# Side-chain replacements in a minibinder for Trypanosoma acylphosphatase

The target is acylphosphatase from Trypanosoma.

Target sequence: MSQQGSEETRTSSSALQKKSNMIVRCHAFVRGRVQGVFYRKYAHKTAEELGLRGWVQNLPDGRVEWVAEGTRENIDSFVKWCHGGSPKARVEGVDVTTVAEGIKYSFERFEIRR

Starting binder: MNMYFYNIARGMSISELRRLLEYLRRNPEDEDAKDILRAMLHVAMERIKRIESEKGGDEEEDDALYALADAIDDLLQILIEAE

Predicted structure:
């Protein structure tokens, strides 16, 4: 008795497609030498390329803080980029504090907050 | 770009540009502030481009120049958004 998975695969593929299109909001902090190195400018460019919405800002304690909204795939790509940062940055860590799934966009673009 | 401010800024050291930046931070209402910042940024970016085309530069001096350029750009955008 062999299991034919074609219909279940197609049904599961449709469910996975819907999940991959779901909008996620991620809030994170970046530690290291990340101010005075154009980190925010490069983050803005990368977020725009990934179609993300949200913001990035410098904190008084030397960290960079951001919120980004987009597909799970694009948020994951952005987090990966954040670990490298701008050419002169030296990132010691990216601390993701919250992830909200199945949300509607709260922002119209990705901005640098000052 | 205002060429008068640009020609002055070209002759300024990193320390002098930093002091001018601090003056403009304290005096954001200066009618020339945005034009001065644009000139300073252009000068800083030219110096960065030259350093990137050269090898064996002073890393501490390079870091200071990058930090200065980032700070100039930041204040300029603040003033633009404040109108």
């Amino acid at each position: 008795m062999s299991q034919q998975g074609s219909e279940e695969t197609r049904t599961s593929s449709s469910a996975l497609q819907k999940k991959s299109n779901m909008i996620v909001r991620c809030h994170a902090f970046v530690r290291g030498r990340v101010q005075g190195v154009f980190y925010r400018k490069y983050a803005h460019k990368t977020a725009e390329e990934l179609g993300l919405r949200g913001w990035v800002q410098n904190l008084p304690d030397g960290r960079v803080e951001w919120v980004a909204e987009g597909t799970r795939e694009n948020i994951d790509s952005f987090v990966k980029w954040c670990h490298g940062g701008s050419p002169k940055a030296r990132v010691e860590g990216v601390d993701v504090t919250t992830v909200a799934e199945g949300i509607k966009y709260s922002f119209e673009r990705f901005e640098i907050r000052r | 770009m205002n060429m008068y401010f640009y020609n002055i800024a070209r002759g300024m050291s990193i320390s002098e540009l930093r002091r001018l930046l601090e003056y403009l931070r304290r005096n954001p209402e200066d009618e020339d502030a945005k034009d001065i910042l644009r000139a300073m940024l252009h000068v800083a970016m030219e110096r960065i481009k030259r350093i990137e085309s050269e090898k064996g530069g002073d890393e501490e001096e390079d870091d200071a120049l990058y930090a200065l350029a980032d700070a100039i750009d930041d204040l300029l955008q603040i003033l633009i958004e404040a109108e």

All structures and outcomes here are computed predictions, not measurements.

## 1. What does D70E do?

The starting binder is the first template. Its D70, in helix 4, hydrogen-bonds to the target backbone at G36, V37 and F38, rests against G36 and F38, and forms a salt bridge with R40.

Prediction: The modelled interaction gets much stronger, and this design becomes the template. E70 keeps those contacts except the V37 bond. Its extra methylene may let the carboxylate sit more comfortably between the target's loop and R40.

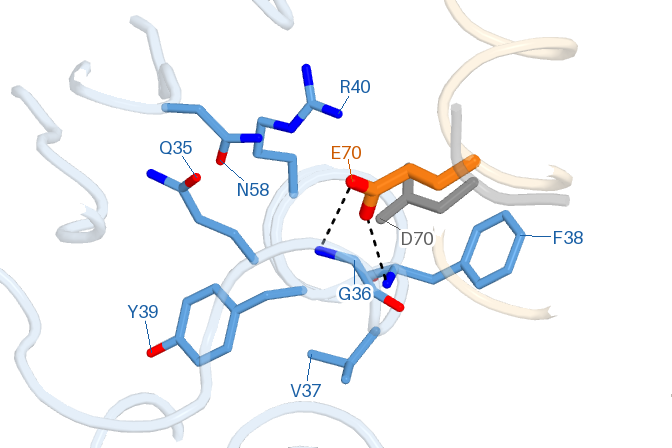
D70E beside the target's G36, V37, F38 and R40, with the old side chain gray, the new one orange and target residues blue. Dashes in these pictures mark polar contacts in a single prediction; the text counts only contacts that most of the models share.

## 2. What happens with E70D/E81D?

Both replacements shorten a binder acid. E70 holds the target's G36–F38 loop and R40, while E81 pairs with its R114.

Prediction: The modelled interaction weakens sharply, and the binder has no reliable placement. Undoing the gain at position 70 could explain much of this, leaving D81's share unknown.

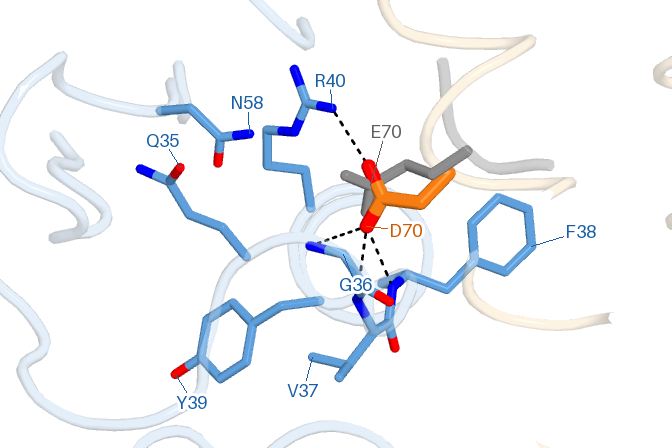
E70D near the target's G36, F38 and R40.

## 3. How does A69Y fare?

The binder's small A69, in helix 4, lies against the target's F38.

Prediction: This design has a much weaker modelled interaction. Y69 still meets F38, now joined by the binder's I48. However, binder D73 switches from target K41 to R114, and binder E81 loses R114. The bulky ring probably shifts how the helix sits.

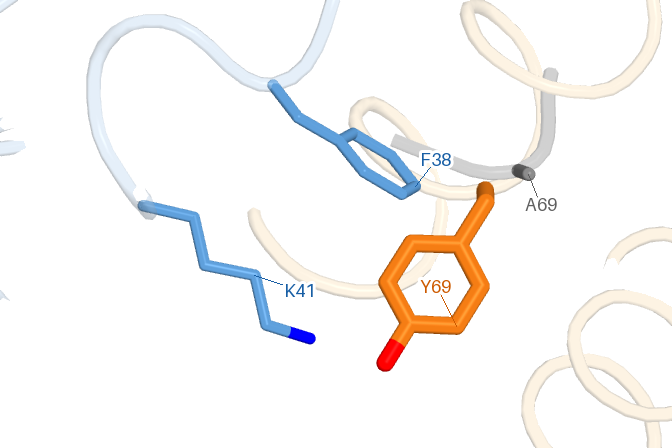
A69Y with the target's F38 and K41.

## 4. What is the effect of D74R?

This replacement reverses the charge of binder D74, which forms salt bridges with the target's R40 and R114.

Prediction: The modelled interaction is far weaker, with no dependable binding arrangement. A positive side chain between these arginines likely turns attraction into repulsion.

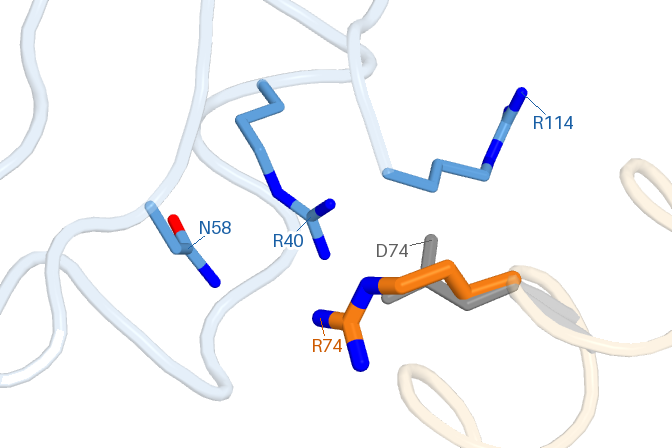
D74R laid onto the template's pose, near the target's R40, N58 and R114.

## 5. What does E81Y change?

Binder E81, near the end of helix 4, makes a salt bridge with the target's R114.

Prediction: The modelled interaction gets weaker. Y81 finds no lasting contact with the target, suggesting that this position contributes through its charge.

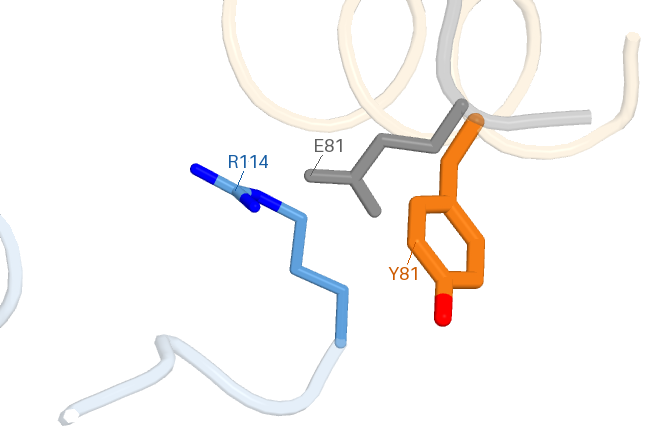
E81Y with the target's R114.

## 6. What comes of A67E/E70D?

Binder A67 only grazes the target's G36, while E70 bonds to the backbone of that loop and pairs with R40.

Prediction: A much weaker modelled interaction results, and the binder's position is uncertain. Shortening E70 is again a likely cause, so the effect of E67 cannot be separated out.

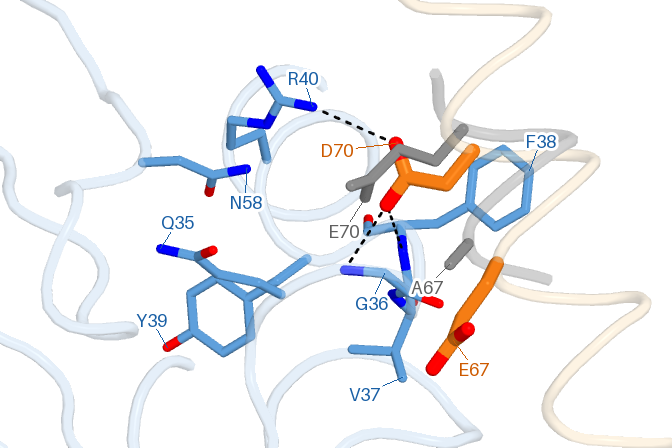
A67E/E70D near the target's G36, F38 and R40.

## 7. How does D63E compare?

In the template, D63 of helix 4 forms salt bridges with the target's R33 and K88.

Prediction: The modelled interaction weakens. E63 leans against R33 and keeps that salt bridge, but loses K88. The shorter aspartate seems better placed to serve both partners.

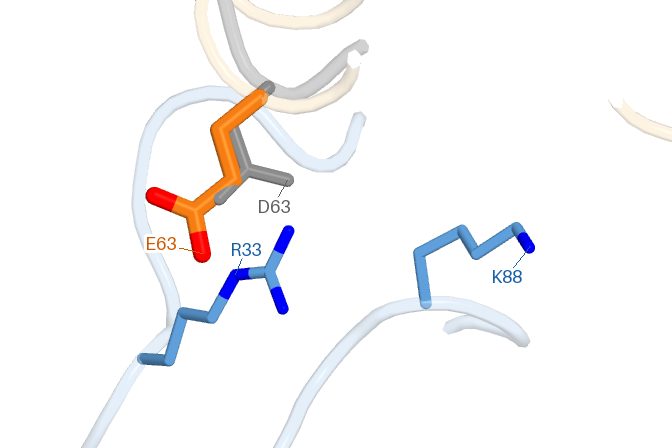
D63E with the target's R33 and K88.

## 8. What does A67T/E81Y do?

Binder A67 sits at the edge of the target's G36, and E81 pairs with its R114.

Prediction: The modelled interaction becomes much weaker. T67 still only brushes G36, and Y81 has no stable partner. The loss exceeds that of E81Y alone, so threonine probably adds a cost, though its contacts do not show why.

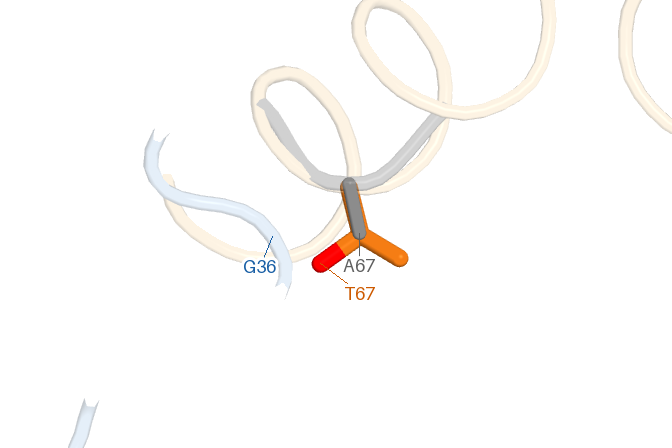
A67T beside the target's G36.

## 9. What happens with D63F/D74T?

Both replacements remove a binder charge. D63 pairs with the target's R33 and K88, and D74 with its R40 and R114.

Prediction: The modelled interaction is far weaker, and no trustworthy pose emerges. Neither new side chain can form salt bridges, a plausible cause, although the two effects cannot be told apart.

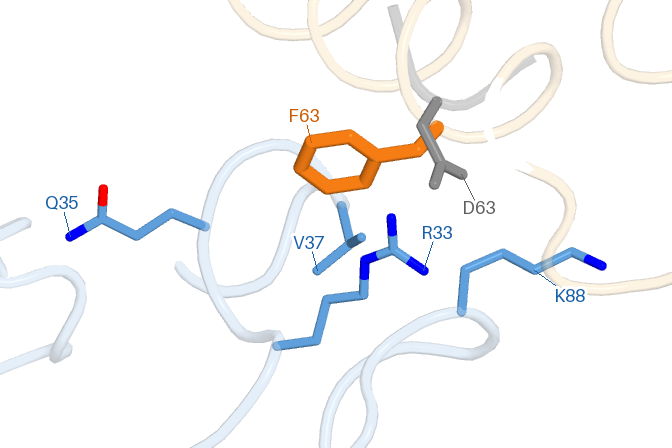
D63F near the target's R33, Q35, V37 and K88.

## 10. How does D32Y/Y66N fare?

Binder D32 lies in a loop without regular target contact. Y66, in helix 4, rests against the target's K88.

Prediction: The modelled interaction gets stronger, making this design the template. Y32 remains without a partner, N66 lightly touches the target's G36, F38 and K88, and binder D62 gains a salt bridge with K88. Removing the ring at 66 may free the lysine to pair with D62, but neither replacement is tested alone.

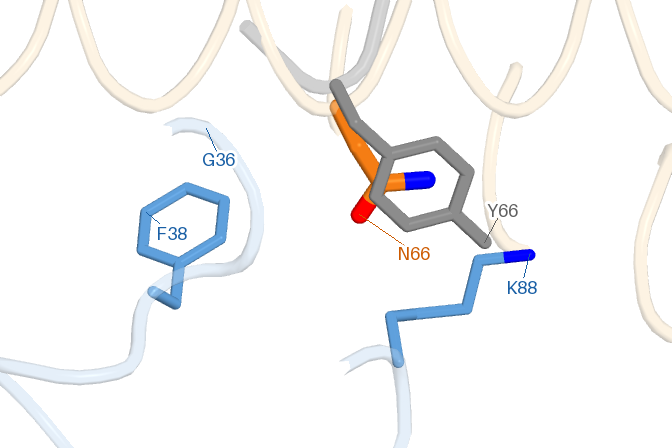
Y66N with the target's G36, F38 and K88.

## 11. What is the effect of N66Y/I78E?

Binder N66 skims the target's G36, F38 and K88, while I78, further along helix 4, lies against R114.

Prediction: This pair weakens the modelled interaction. Y66 returns to K88, and binder D62 loses its salt bridge there, consistent with the ring getting in the way. E78 touches R114 without forming a salt bridge and may share the blame.

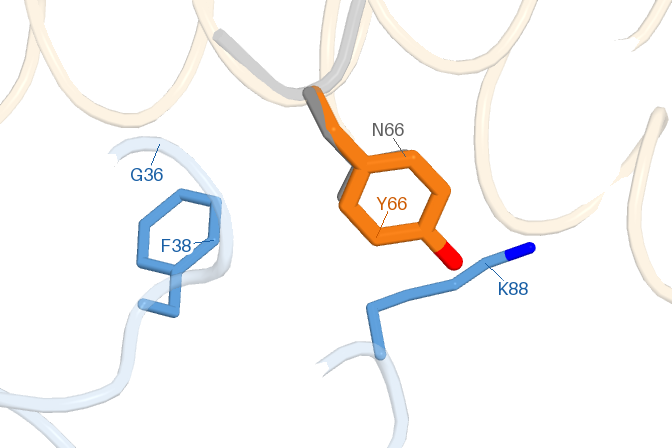
N66Y with the target's G36, F38 and K88.

## 12. What does D62E/Q77Y change?

Binder D62 pairs with the target's K88, and Q77, also in helix 4, sits against its R114.

Prediction: The modelled interaction gets weaker. E62 and Y77 keep the same partners, but binder E81 loses its salt bridge with R114. The tyrosine may nudge that arginine away, though either replacement could be responsible.

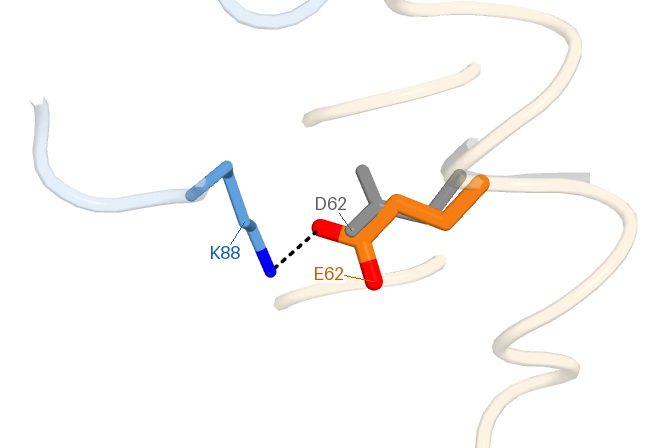
D62E with the target's K88.

## 13. What comes of E70V?

Binder E70 hydrogen-bonds to the target backbone at G36 and F38 and pairs with R40.

Prediction: The modelled interaction weakens greatly, leaving the binder without a well-defined position. Valine's side chain offers neither hydrogen bonds nor charge. Together with the aspartate results, this suggests the site needs both a carboxylate and enough reach.

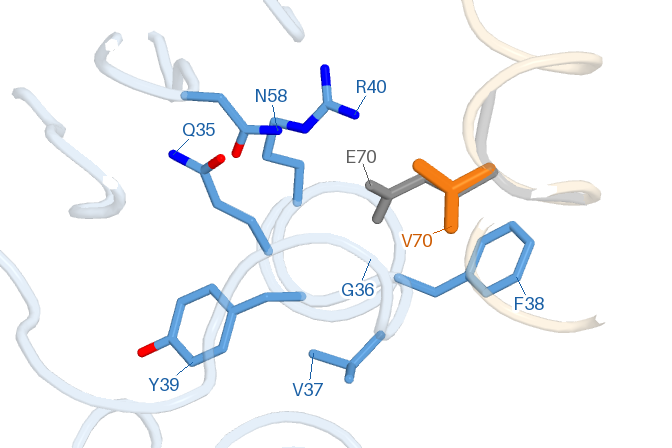
E70V laid onto the template's pose, near the target's G36, F38 and R40.

## 14. How does D62L compare?

Binder D62 forms a salt bridge with the target's K88, and leucine is a nonpolar residue of similar shape.

Prediction: The modelled interaction is much weaker. L62 hardly reaches K88. With no other replacement involved, this points to the charge pair as an important part of the interface.

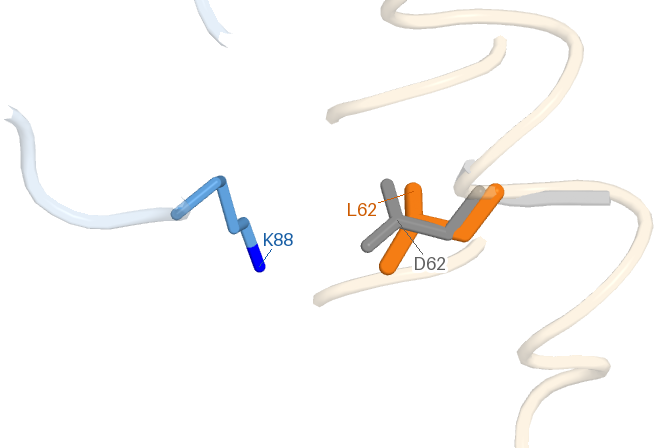
D62L with the target's K88.

## 15. What does L75R do?

Binder L75 belongs to helix 4 but has no persistent contact with the target.

Prediction: The modelled interaction is essentially unchanged, and the template stays. R75 also makes no lasting contact, which probably explains why arginine is tolerated here but not at neighbouring position 74.

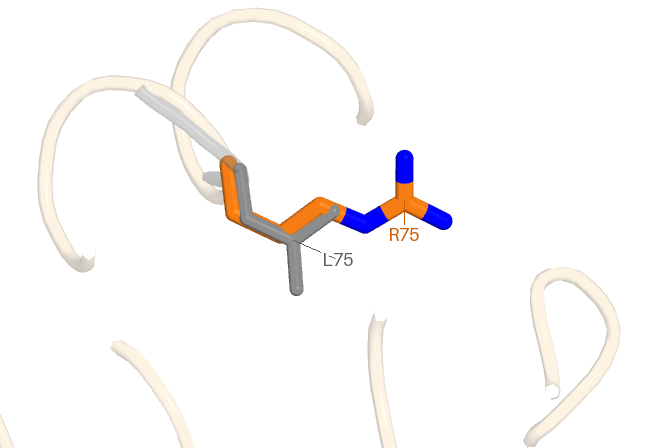
L75R, with no target residue close enough to draw.

## 16. What happens with A67V/I78E?

Binder A67 grazes the target's G36, and I78 lies against its R114.

Prediction: The modelled interaction comes out weaker. V67 and E78 keep much the same contacts, so these do not explain the loss. Both designs containing I78E lose ground, but each carries another replacement.

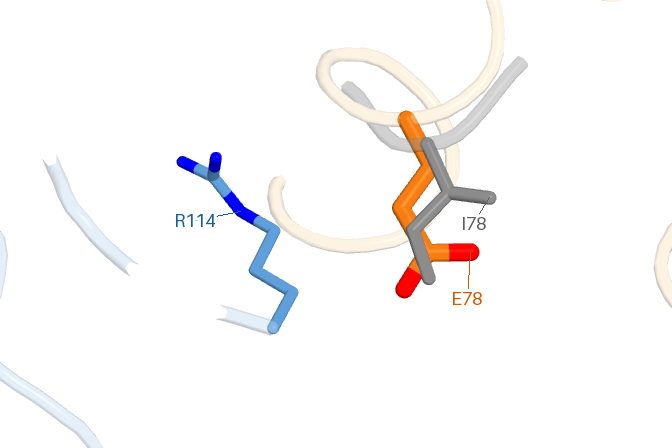
I78E with the target's R114.

## The best design

Design 10 is the best overall. It carries D32Y/Y66N/D70E, and its modelled interaction is much stronger than the starting binder's, with a confidently predicted interface.

Final binder: MNMYFYNIARGMSISELRRLLEYLRRNPEDEYAKDILRAMLHVAMERIKRIESEKGGDEEEDDALNALAEAIDDLLQILIEAE

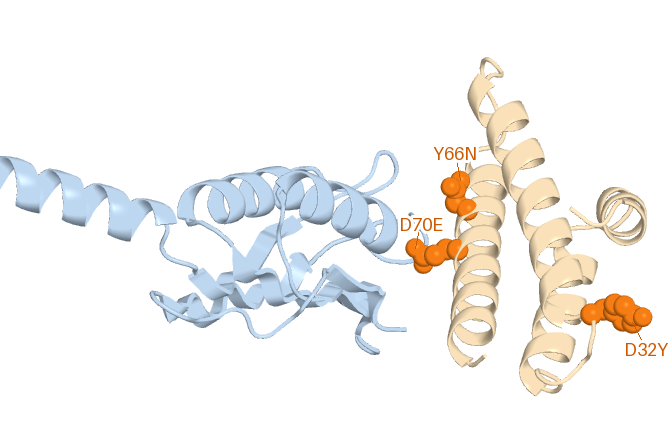
The final complex, with the target pale blue, the binder pale orange and side chains that differ from the start as orange spheres.

## What this target wants

The predictions favor an acidic face on binder helix 4, matched to the target's arginines and lysines. At its centre, position 70 does best as glutamate, reaching the target's G36 and F38 backbone and R40. Binder D62 pairs with target K88, D63 with R33 and K88, D74 with R40 and R114, and E81 with R114. Binder D73 pairs with K41 but is never varied. Length matters as well as charge, since 63 prefers aspartate while 70 prefers glutamate.

Between the acids, the predictions favor a small alanine at 69, against the target's F38. More tentatively, because the evidence comes from paired replacements, they favor alanine at 67, asparagine over tyrosine at 66, and keeping Q77 and I78 against the target's R114.

The changes to avoid are neutralizing or reversing the interface acids and adding bulk at 69. Position 75, which makes no steady contact, can take a positive charge at little predicted cost.